User: The target is tubulin polymerization promoting protein family member 2.

Target sequence: MASEAEKTFQRFAVFGESSSSGTEMNNKNFSKLCKDCGIMDGKTVTSTDVDIVFSKVKAKNARTITFSEFQEAMKELGQKRFKGKSPNEALENVFKLMEGKDPATTGVTVSDVLHLSFTPLNPYCSSLPSHPRLTVE

Starting minibinder sequence: PEPLVYDINMLMQDMIMDFVNYQVERIVRYAGPGSLSKEQIERIRVSMLEPLIGEAKKIIDEIRDILNND

Predicted complex (target, then binder):
């Protein structure tokens, strides 16, 4: 059973990533989630803070984080964003910010949107799945 | 070029984390067991991480810029 926070995690985890099953999230989508949900406000939580926390919770040599690692990251970012809260209270506040959020589609091509739930084969994907780019000459 | 740039970025972050964690261990060992609280250790770690990760981001942006301006 997936919570609302886990559903939001999954939506961002697969955004533009044809190889993602939604169980793990890369740094780009983690930063996007923080940005789109208002966790990264540019004063108390900066893009550097987000990258540091991602690197802190990520397994060595991994390129992605699990939902469990994501929750640990959000406790730390949440305590920075909502000062004076316990880790669990900060996590709850972050989850409230995440509720009902979808990844922003600004800068996404039409073909990328058409292929959001997708094959893992995309040689041109840097952030989004796209089947038209898989067409060979 | 974004898949390559992403991989370079992640490798740089891995290297920076390894370097900083190693330096933190040396500092803790020098100070002696129990000399530093967990909060103090974290402040030391972050004080090294912030500038290093910040410069890595600038380097990645520069690489991306060069590759996109051909």
């Amino acid at each position: 059973m997936a919570s609302e926070a886990e559903k939001t995690f999954q939506r961002f985890a697969v955004f533009g990533e044809s190889s993602s099953s939604g169980t793990e999230m890369n740094n780009k989508n983690f930063s996007k989630l923080c940005k789109d949900c208002g966790i990264m406000d540019g004063k108390t939580v900066t893009s550097t803070d987000v990258d540091i926390v991602f690197s802190k919770v990520k397994a060595k040599n991994a390129r992605t984080i699990t939902f469990s690692e994501f929750q640990e990251a959000m406790k730390e970012l949440g305590q920075k964003r909502f000062k004076g809260k316990s880790p669990n209270e900060a996590l709850e506040n972050v989850f409230k910010l995440m509720e009902g959020k979808d990844p922003a589609t600004t800068g996404v091509t039409v073909s990328d949107v058409l292929h959001l739930s997708f094959t893992p084969l995309n040689p041109y994907c840097s952030s989004l799945p796209s089947h038209p780019r898989l067409t060979v000459e | 070029p974004e898949p390559l740039v992403y991989d370079i970025n992640m490798l740089m972050q891995d290297m920076i984390m390894d370097f900083v964690n190693y330096q933190v261990e040396r500092i803790v060992r020098y100070a002696g067991p129990g000399s530093l609280s967990k909060e103090q250790i974290e402040r030391i770690r972050v004080s090294m991480l912030e500038p290093l990760i910040g410069e890595a981001k600038k380097i990645i942006d520069e690489i991306r810029d060069i590759l996109n301006n051909d």

Expert: Every structure and binding effect here is a computed prediction, presumably a reasonable guess, and none is a measurement.

User: The first step makes two substitutions in the binder, E2→N and D7→Q. I claim this variant binds better than the starting design. Agree or disagree?

Expert: Disagree; it is predicted to bind worse. Both positions lie in the binder's first helix, where E2 has no lasting target contact and D7 forms a salt bridge with target R63. Glutamine removes that charge pairing, but the variant cannot be placed reliably on the target, and neither substitution can be singled out. The starting design remains the parent, the best so far and the base for the next step.

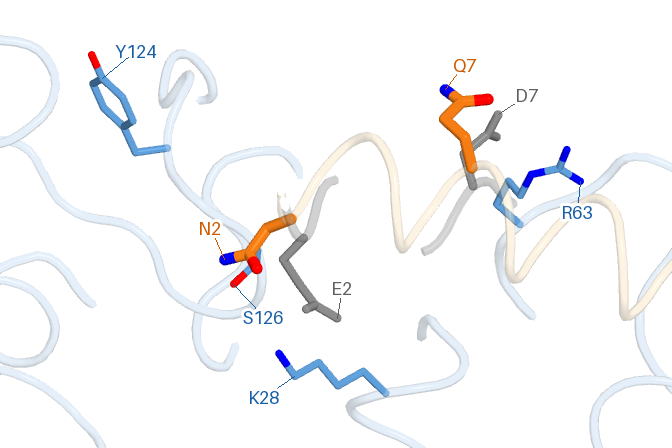
E2→N and D7→Q are overlaid on the parent's pose near target K28, R63, Y124 and S126, with old side chains gray, new ones orange and target residues blue. Dashes in these pictures mark polar contacts in a single prediction; the text follows the consensus of the predictions, so the two can differ.

User: Does the E2→R variant bind the target more tightly than the parent does?

Expert: No, less tightly, according to the prediction. This reverses a charge near the start of the first helix. E2 has no steady partner to lose, and the variant's placement is uncertain, so the contacts do not explain the decline.

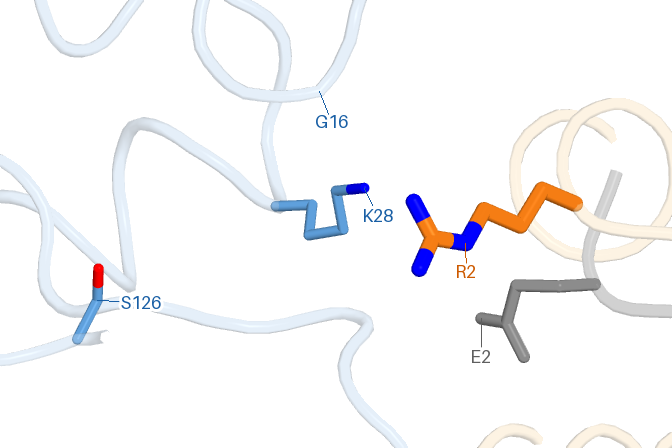
E2→R is shown with target G16, K28 and S126.

User: Do D14→S and D18→N together push affinity up or down?

Expert: Down, as modelled. On the parent's first helix, D14 forms salt bridges with target K58 and R63, and D18 forms one with target K60. Serine and asparagine stay polar but carry no charge, which probably suits this basic target loop less well. No dependable bound arrangement emerges, and the share of each substitution is unknown.

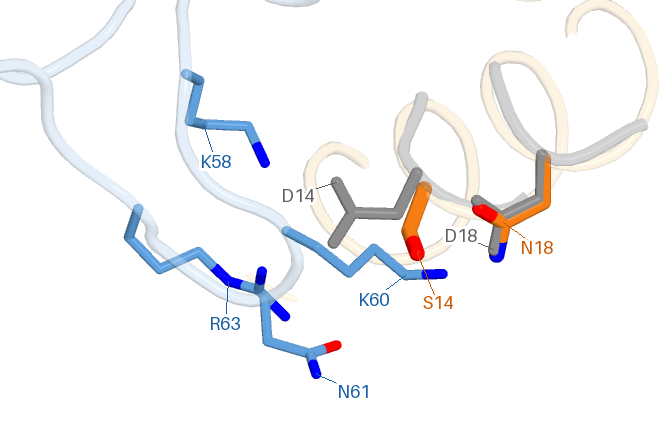
D14→S and D18→N are laid onto the parent's pose beside target K58, K60, N61 and R63.

User: Does the K57→L variant outperform the parent at binding?

Expert: No, it is expected to underperform. K57, in the binder's second helix, rests against target S47 and T48, hydrogen-bonds to S47 and forms a salt bridge with target D51. Leucine's contacts are unresolved, but its side chain can supply neither polar interaction, which may account for the loss in this parent.

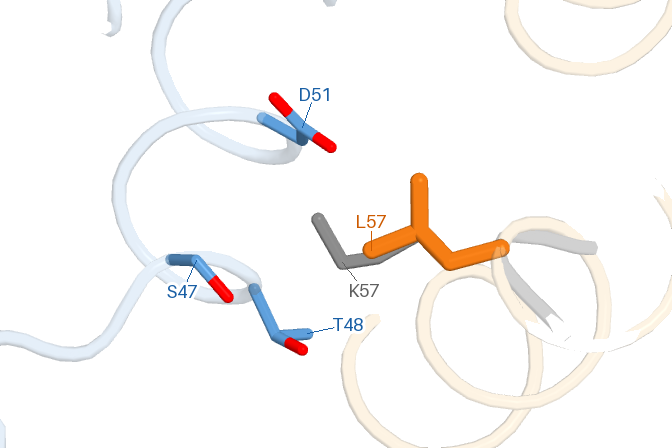
K57→L is superimposed on the parent's pose with target S47, T48 and D51.

User: My claim is that L49→I makes a better binder than the parent. Do you agree?

Expert: I disagree; the computed binding is worse. L49, in the second helix, lies against target I52, while the variant has no trustworthy placement. Isoleucine is just as large and similarly hydrophobic, but it branches closer to the backbone, so this contact may depend on shape.

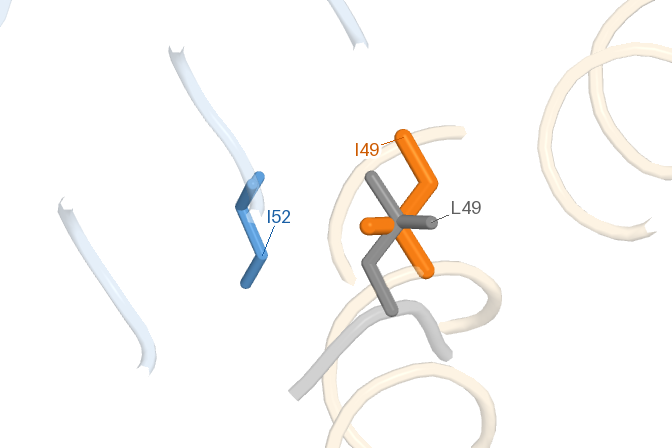
L49→I is shown beside target I52.

User: With D18→N and E50→Y, does the binder hold the target more tightly than the parent does?

Expert: No, its predicted hold is weaker. The first substitution removes the charge that pairs with target K60. The second replaces a second-helix glutamate that touches target I52 but sits near the like charge of target D49. Any relief from that repulsion may be outweighed by the lost salt bridge, though the variant's geometry is too uncertain to tell.

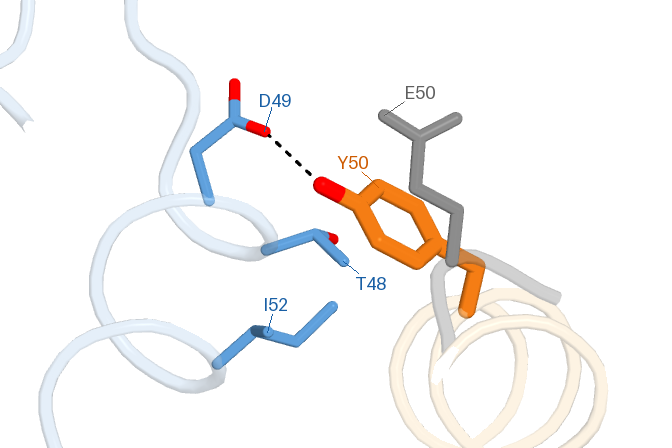
E50→Y is shown with target T48, D49 and I52.

User: Which way does D7→Q alone move affinity?

Expert: Down, in the prediction. The parent's D7 pairs with target R63, whereas the glutamine variant finds no clear position on the target. A neutral amide can hydrogen-bond but cannot form a salt bridge, so the parent seems to benefit from negative charge near this arginine.

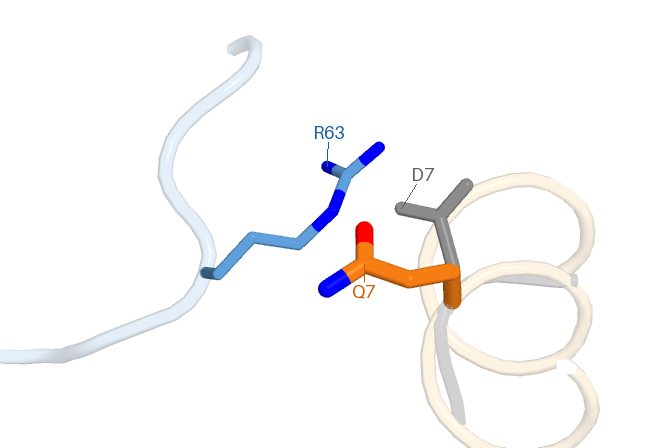
D7→Q is overlaid on the parent's pose next to target R63.

User: Does a variant with D7→G and L11→Y outperform the parent?

Expert: No, its modelled binding falls short. Glycine gives up the D7 salt bridge to target R63 and may also loosen the first helix. One turn along, L11 only grazes that arginine, and where the bulkier tyrosine would settle is unclear. The paired change does not reveal what tyrosine does alone.

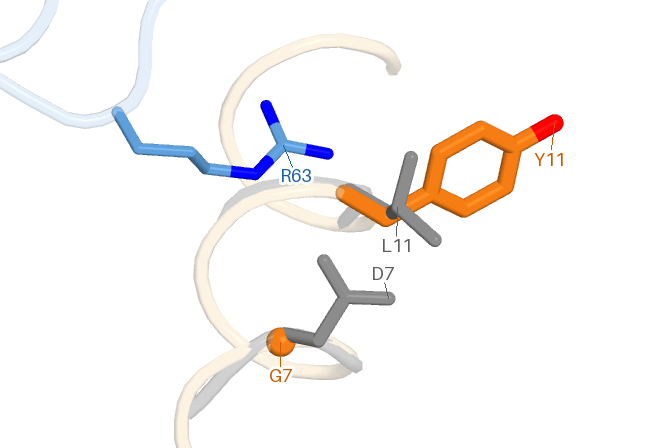
D7→G and L11→Y are laid onto the parent's pose around target R63.

User: Claim: the E2→S variant is a better binder than the parent. Agree or disagree?

Expert: Disagree; it is expected to bind worse. A small neutral residue now joins arginine as an unfavorable replacement for E2, again without a reliable bound structure. The binder's overall charge might matter, but E2 has no persistent contact that explains this.

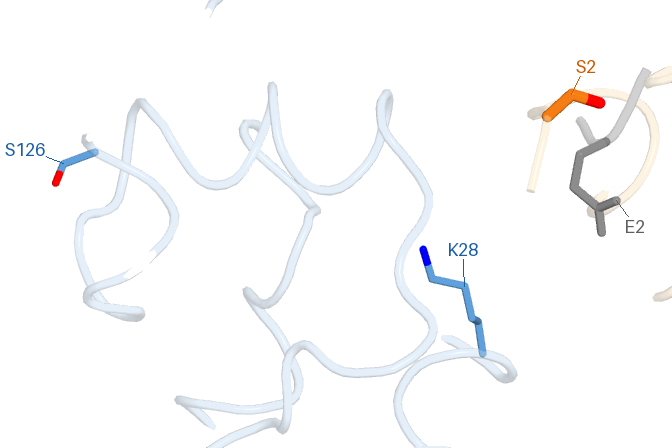
E2→S is shown with target K28 and S126.

User: Does combining L49→R with K57→L give tighter binding than the parent has?

Expert: No, the computed binding is looser. In the parent, L49 meets target I52, and K57 engages target S47, T48 and D51. The variant's contacts cannot be assigned, but it puts a charge at a hydrophobic position and a hydrocarbon at a polar one. K57→L is already unfavorable alone, so the arginine's own effect remains open.

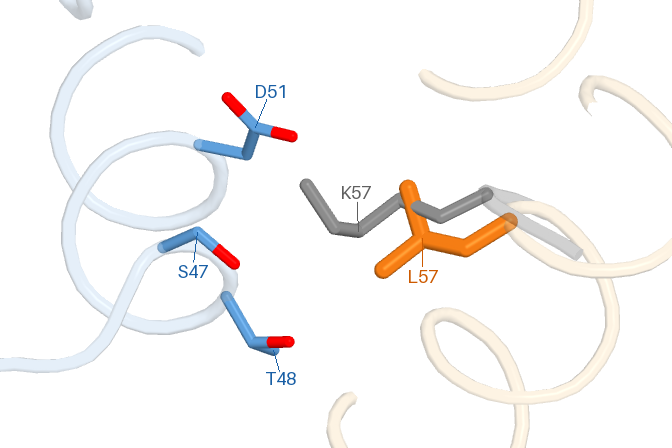
K57→L is superimposed on the parent's pose near target S47, T48 and D51.

User: In your view, does M17→T push affinity up or down?

Expert: Down, by the prediction. M17 extends from the first helix to lie against target S55 and K56. The threonine variant has no settled placement. Its short, branched side chain probably cannot cover the same surface, and it is also less favorable in a helix.

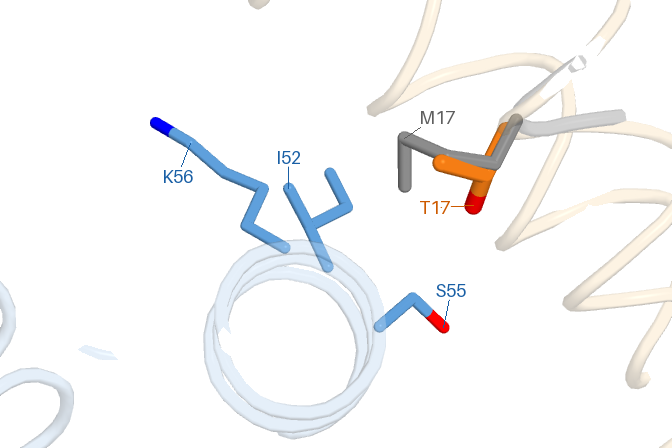
M17→T is overlaid on the parent's pose with target I52, S55 and K56.

User: Does E50→Y together with K57→E beat the parent at binding?

Expert: No, the pair is predicted to underperform. Replacing E50 removes a negative charge near target D49, but replacing K57 turns the salt-bridge partner of target D51 into another acid. The variant may simply move the repulsion along the helix while losing an attraction. Its own contacts are too uncertain to confirm that.

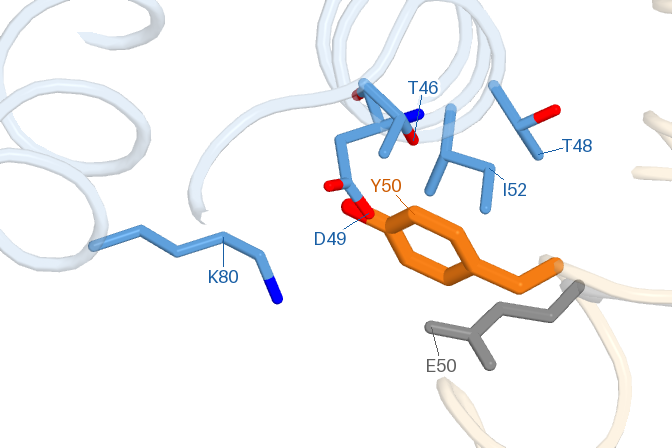
E50→Y is laid onto the parent's pose among target T46, T48, D49, I52 and K80.

User: Suppose I say D18→L improves on the parent. Would you agree?

Expert: I would disagree; modelled binding is worse. This step changes only D18, the partner of target K60, and leaves no convincing bound arrangement. Leucine is well suited to helices, so the missing charge is a likelier cause than a disturbed first helix.

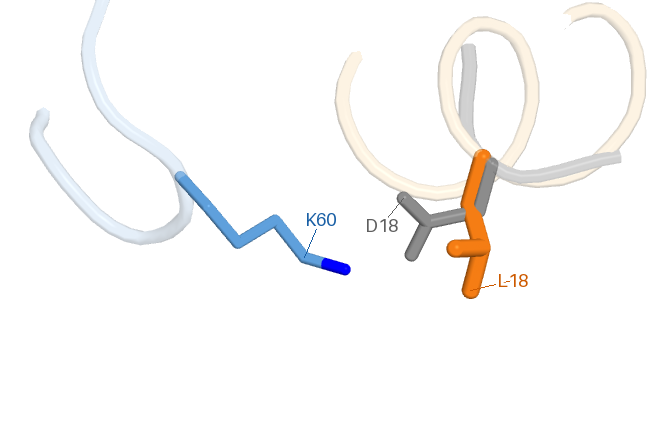
D18→L is superimposed on the parent's pose beside target K60.

User: Does the variant carrying Q13→Y and D18→N bind more tightly than the parent?

Expert: No, less tightly, as computed. In the first helix, Q13 hydrogen-bonds to target S55 and D18 pairs with target K60. Neither replacement can be positioned with confidence. Every variant lacking D18 fares worse, consistent with a useful charge there, but the effect of Y13 is not isolated.

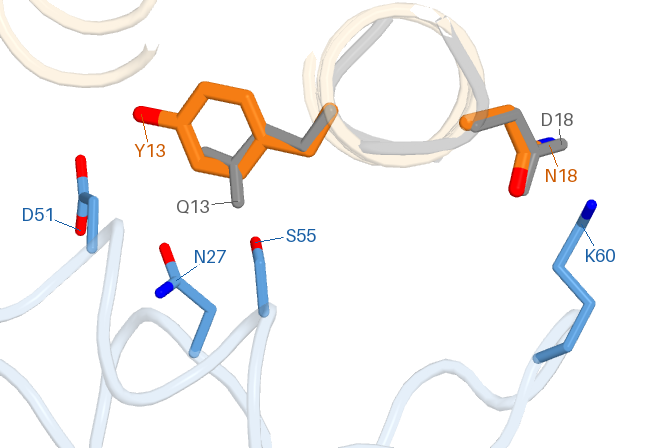
Q13→Y and D18→N are overlaid on the parent's pose with target N27, D51, S55 and K60.

User: Does M17→D raise or lower affinity?

Expert: It lowers the predicted affinity. M17 lies along target S55 and K56, and although an aspartate could in principle pair with that lysine, no reliable structure supports it. Taken with threonine, this suggests that the position favors a long, flexible, nonpolar side chain over a short polar one.

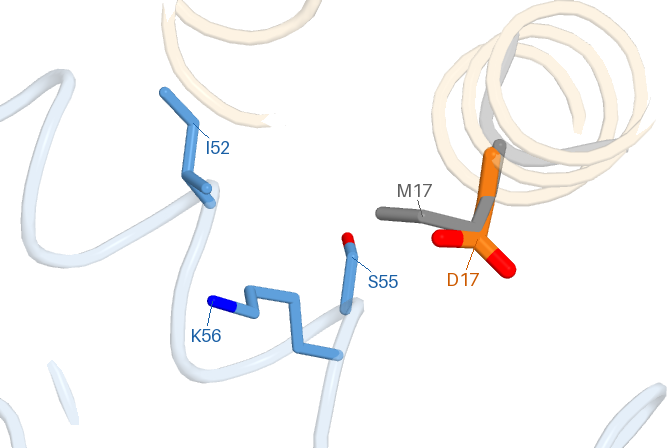
M17→D is laid onto the parent's pose near target I52, S55 and K56.

User: Does the L11→D variant outperform the parent at binding?

Expert: Yes, it is predicted to outperform. Where leucine makes only glancing contact with target R63, aspartate forms a salt bridge. This first-helix position is about a turn from binder D14, and a further acid probably complements the basic loop better than a hydrocarbon does. Elsewhere, binder K57 loses its hydrogen bond to target S47, yet the balance is favorable. L11→D is carried forward in the new parent.

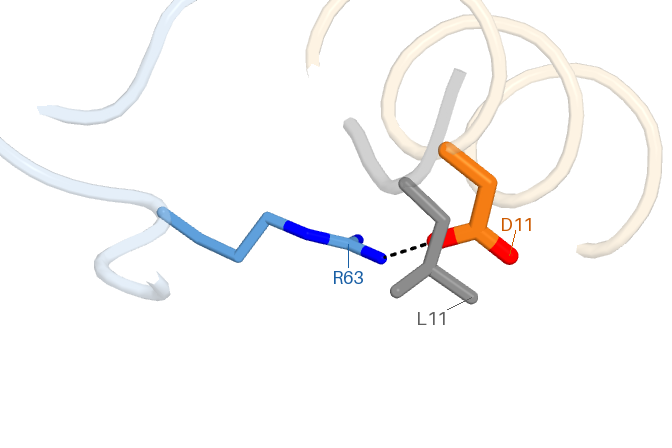
L11→D is shown beside target R63.

User: Claim: adding I53→E gives a better binder than this new parent. Agree or disagree?

Expert: Disagree; it is expected to bind far worse. I53, in the second helix, sits against target T48 and I52, and the glutamate variant has no credible placement. It probably sacrifices nonpolar packing while bringing a negative charge toward a target helix that already carries D49 and D51. The parent keeps I53.

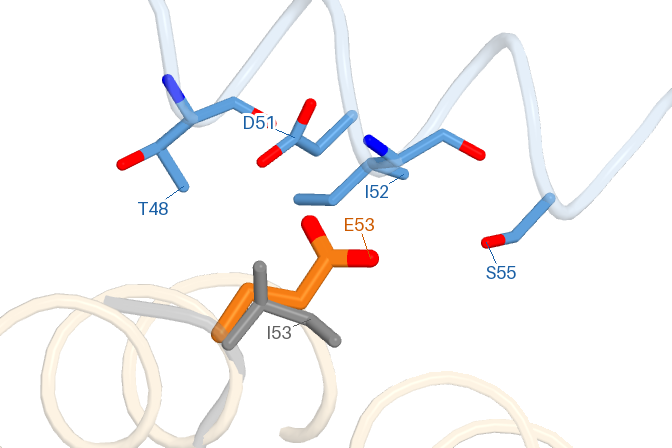
I53→E is superimposed on the parent's pose with target T48, D51, I52 and S55.

User: Do E50→Y and I53→F together make binding tighter than the parent's?

Expert: Yes, tighter in the prediction. In this parent, E50 sits close to the like charge of target D49. Y50 instead hydrogen-bonds to that aspartate and lies against target T48, D49 and I52. One turn along, I53 touches target T48 and I52, whereas F53 meets target D51 and I52. The two rings plausibly cover this target helix better while removing a repulsion.

Binder K57 loses its packing against target S47 and T48 and its salt bridge with target D51, so those contacts appear dispensable here. Neither substitution can take sole credit: I53→F is never tried alone, and E50→Y also occurs in two unfavorable pairs. Both pass into the new parent.

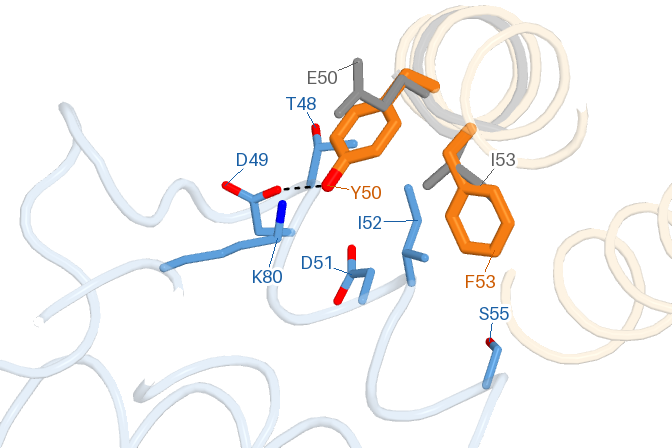
E50→Y and I53→F are shown with target T48, D49, D51, I52, S55 and K80.

User: Does V46→D push the binder's affinity up or down?

Expert: Up, as modelled. V46, in the second helix, has no consistent contact with the target. Aspartate forms a salt bridge with target K56, which also pairs with binder E42. The new acid comes close to target E76 as well, but attraction to the lysine apparently outweighs that repulsion. V46→D is kept.

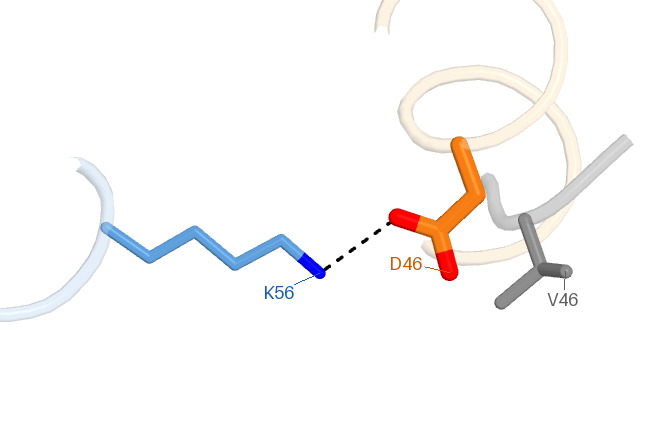
V46→D is shown beside target K56.

User: Which design is best overall?

Expert: The one combining L11→D, V46→D, E50→Y and I53→F. It is predicted to bind far better than the starting design, and its interface is modelled with confidence.

Its sequence: PEPLVYDINMDMQDMIMDFVNYQVERIVRYAGPGSLSKEQIERIRDSMLYPLFGEAKKIIDEIRDILNND

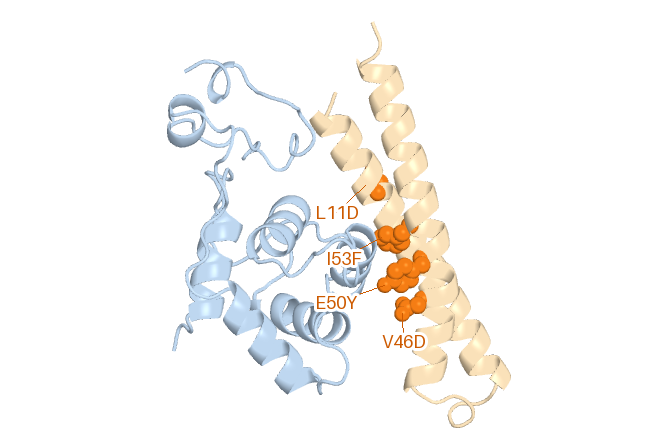
The whole final complex is shown with the target pale blue, the binder pale orange and the side chains that differ from the start as orange spheres.

User: What does this target want from a binder?

Expert: The predictions favor acids facing the target's basic residues. On the binder's first helix, D11 pairs with target R63, and D14 with target K58 and R63. On the second, E42 and D46 share target K56. Long nonpolar side chains accompany these pairs, with binder M10 against target N27 and R63, and binder M17 against target S55 and K56.

Around target I52, the predictions favor hydrophobic and aromatic packing: leucine at binder position 49, and tyrosine at 50 together with phenylalanine at 53, the tyrosine also hydrogen-bonding to target D49.

They disfavor glutamate at binder position 53 most strongly, and also short polar residues at 17 and isoleucine at 49. Replacing binder E2, D7, D18 or K57 weakens predicted binding in the starting design, so those positions call for caution, although none makes a steady contact in the final interface.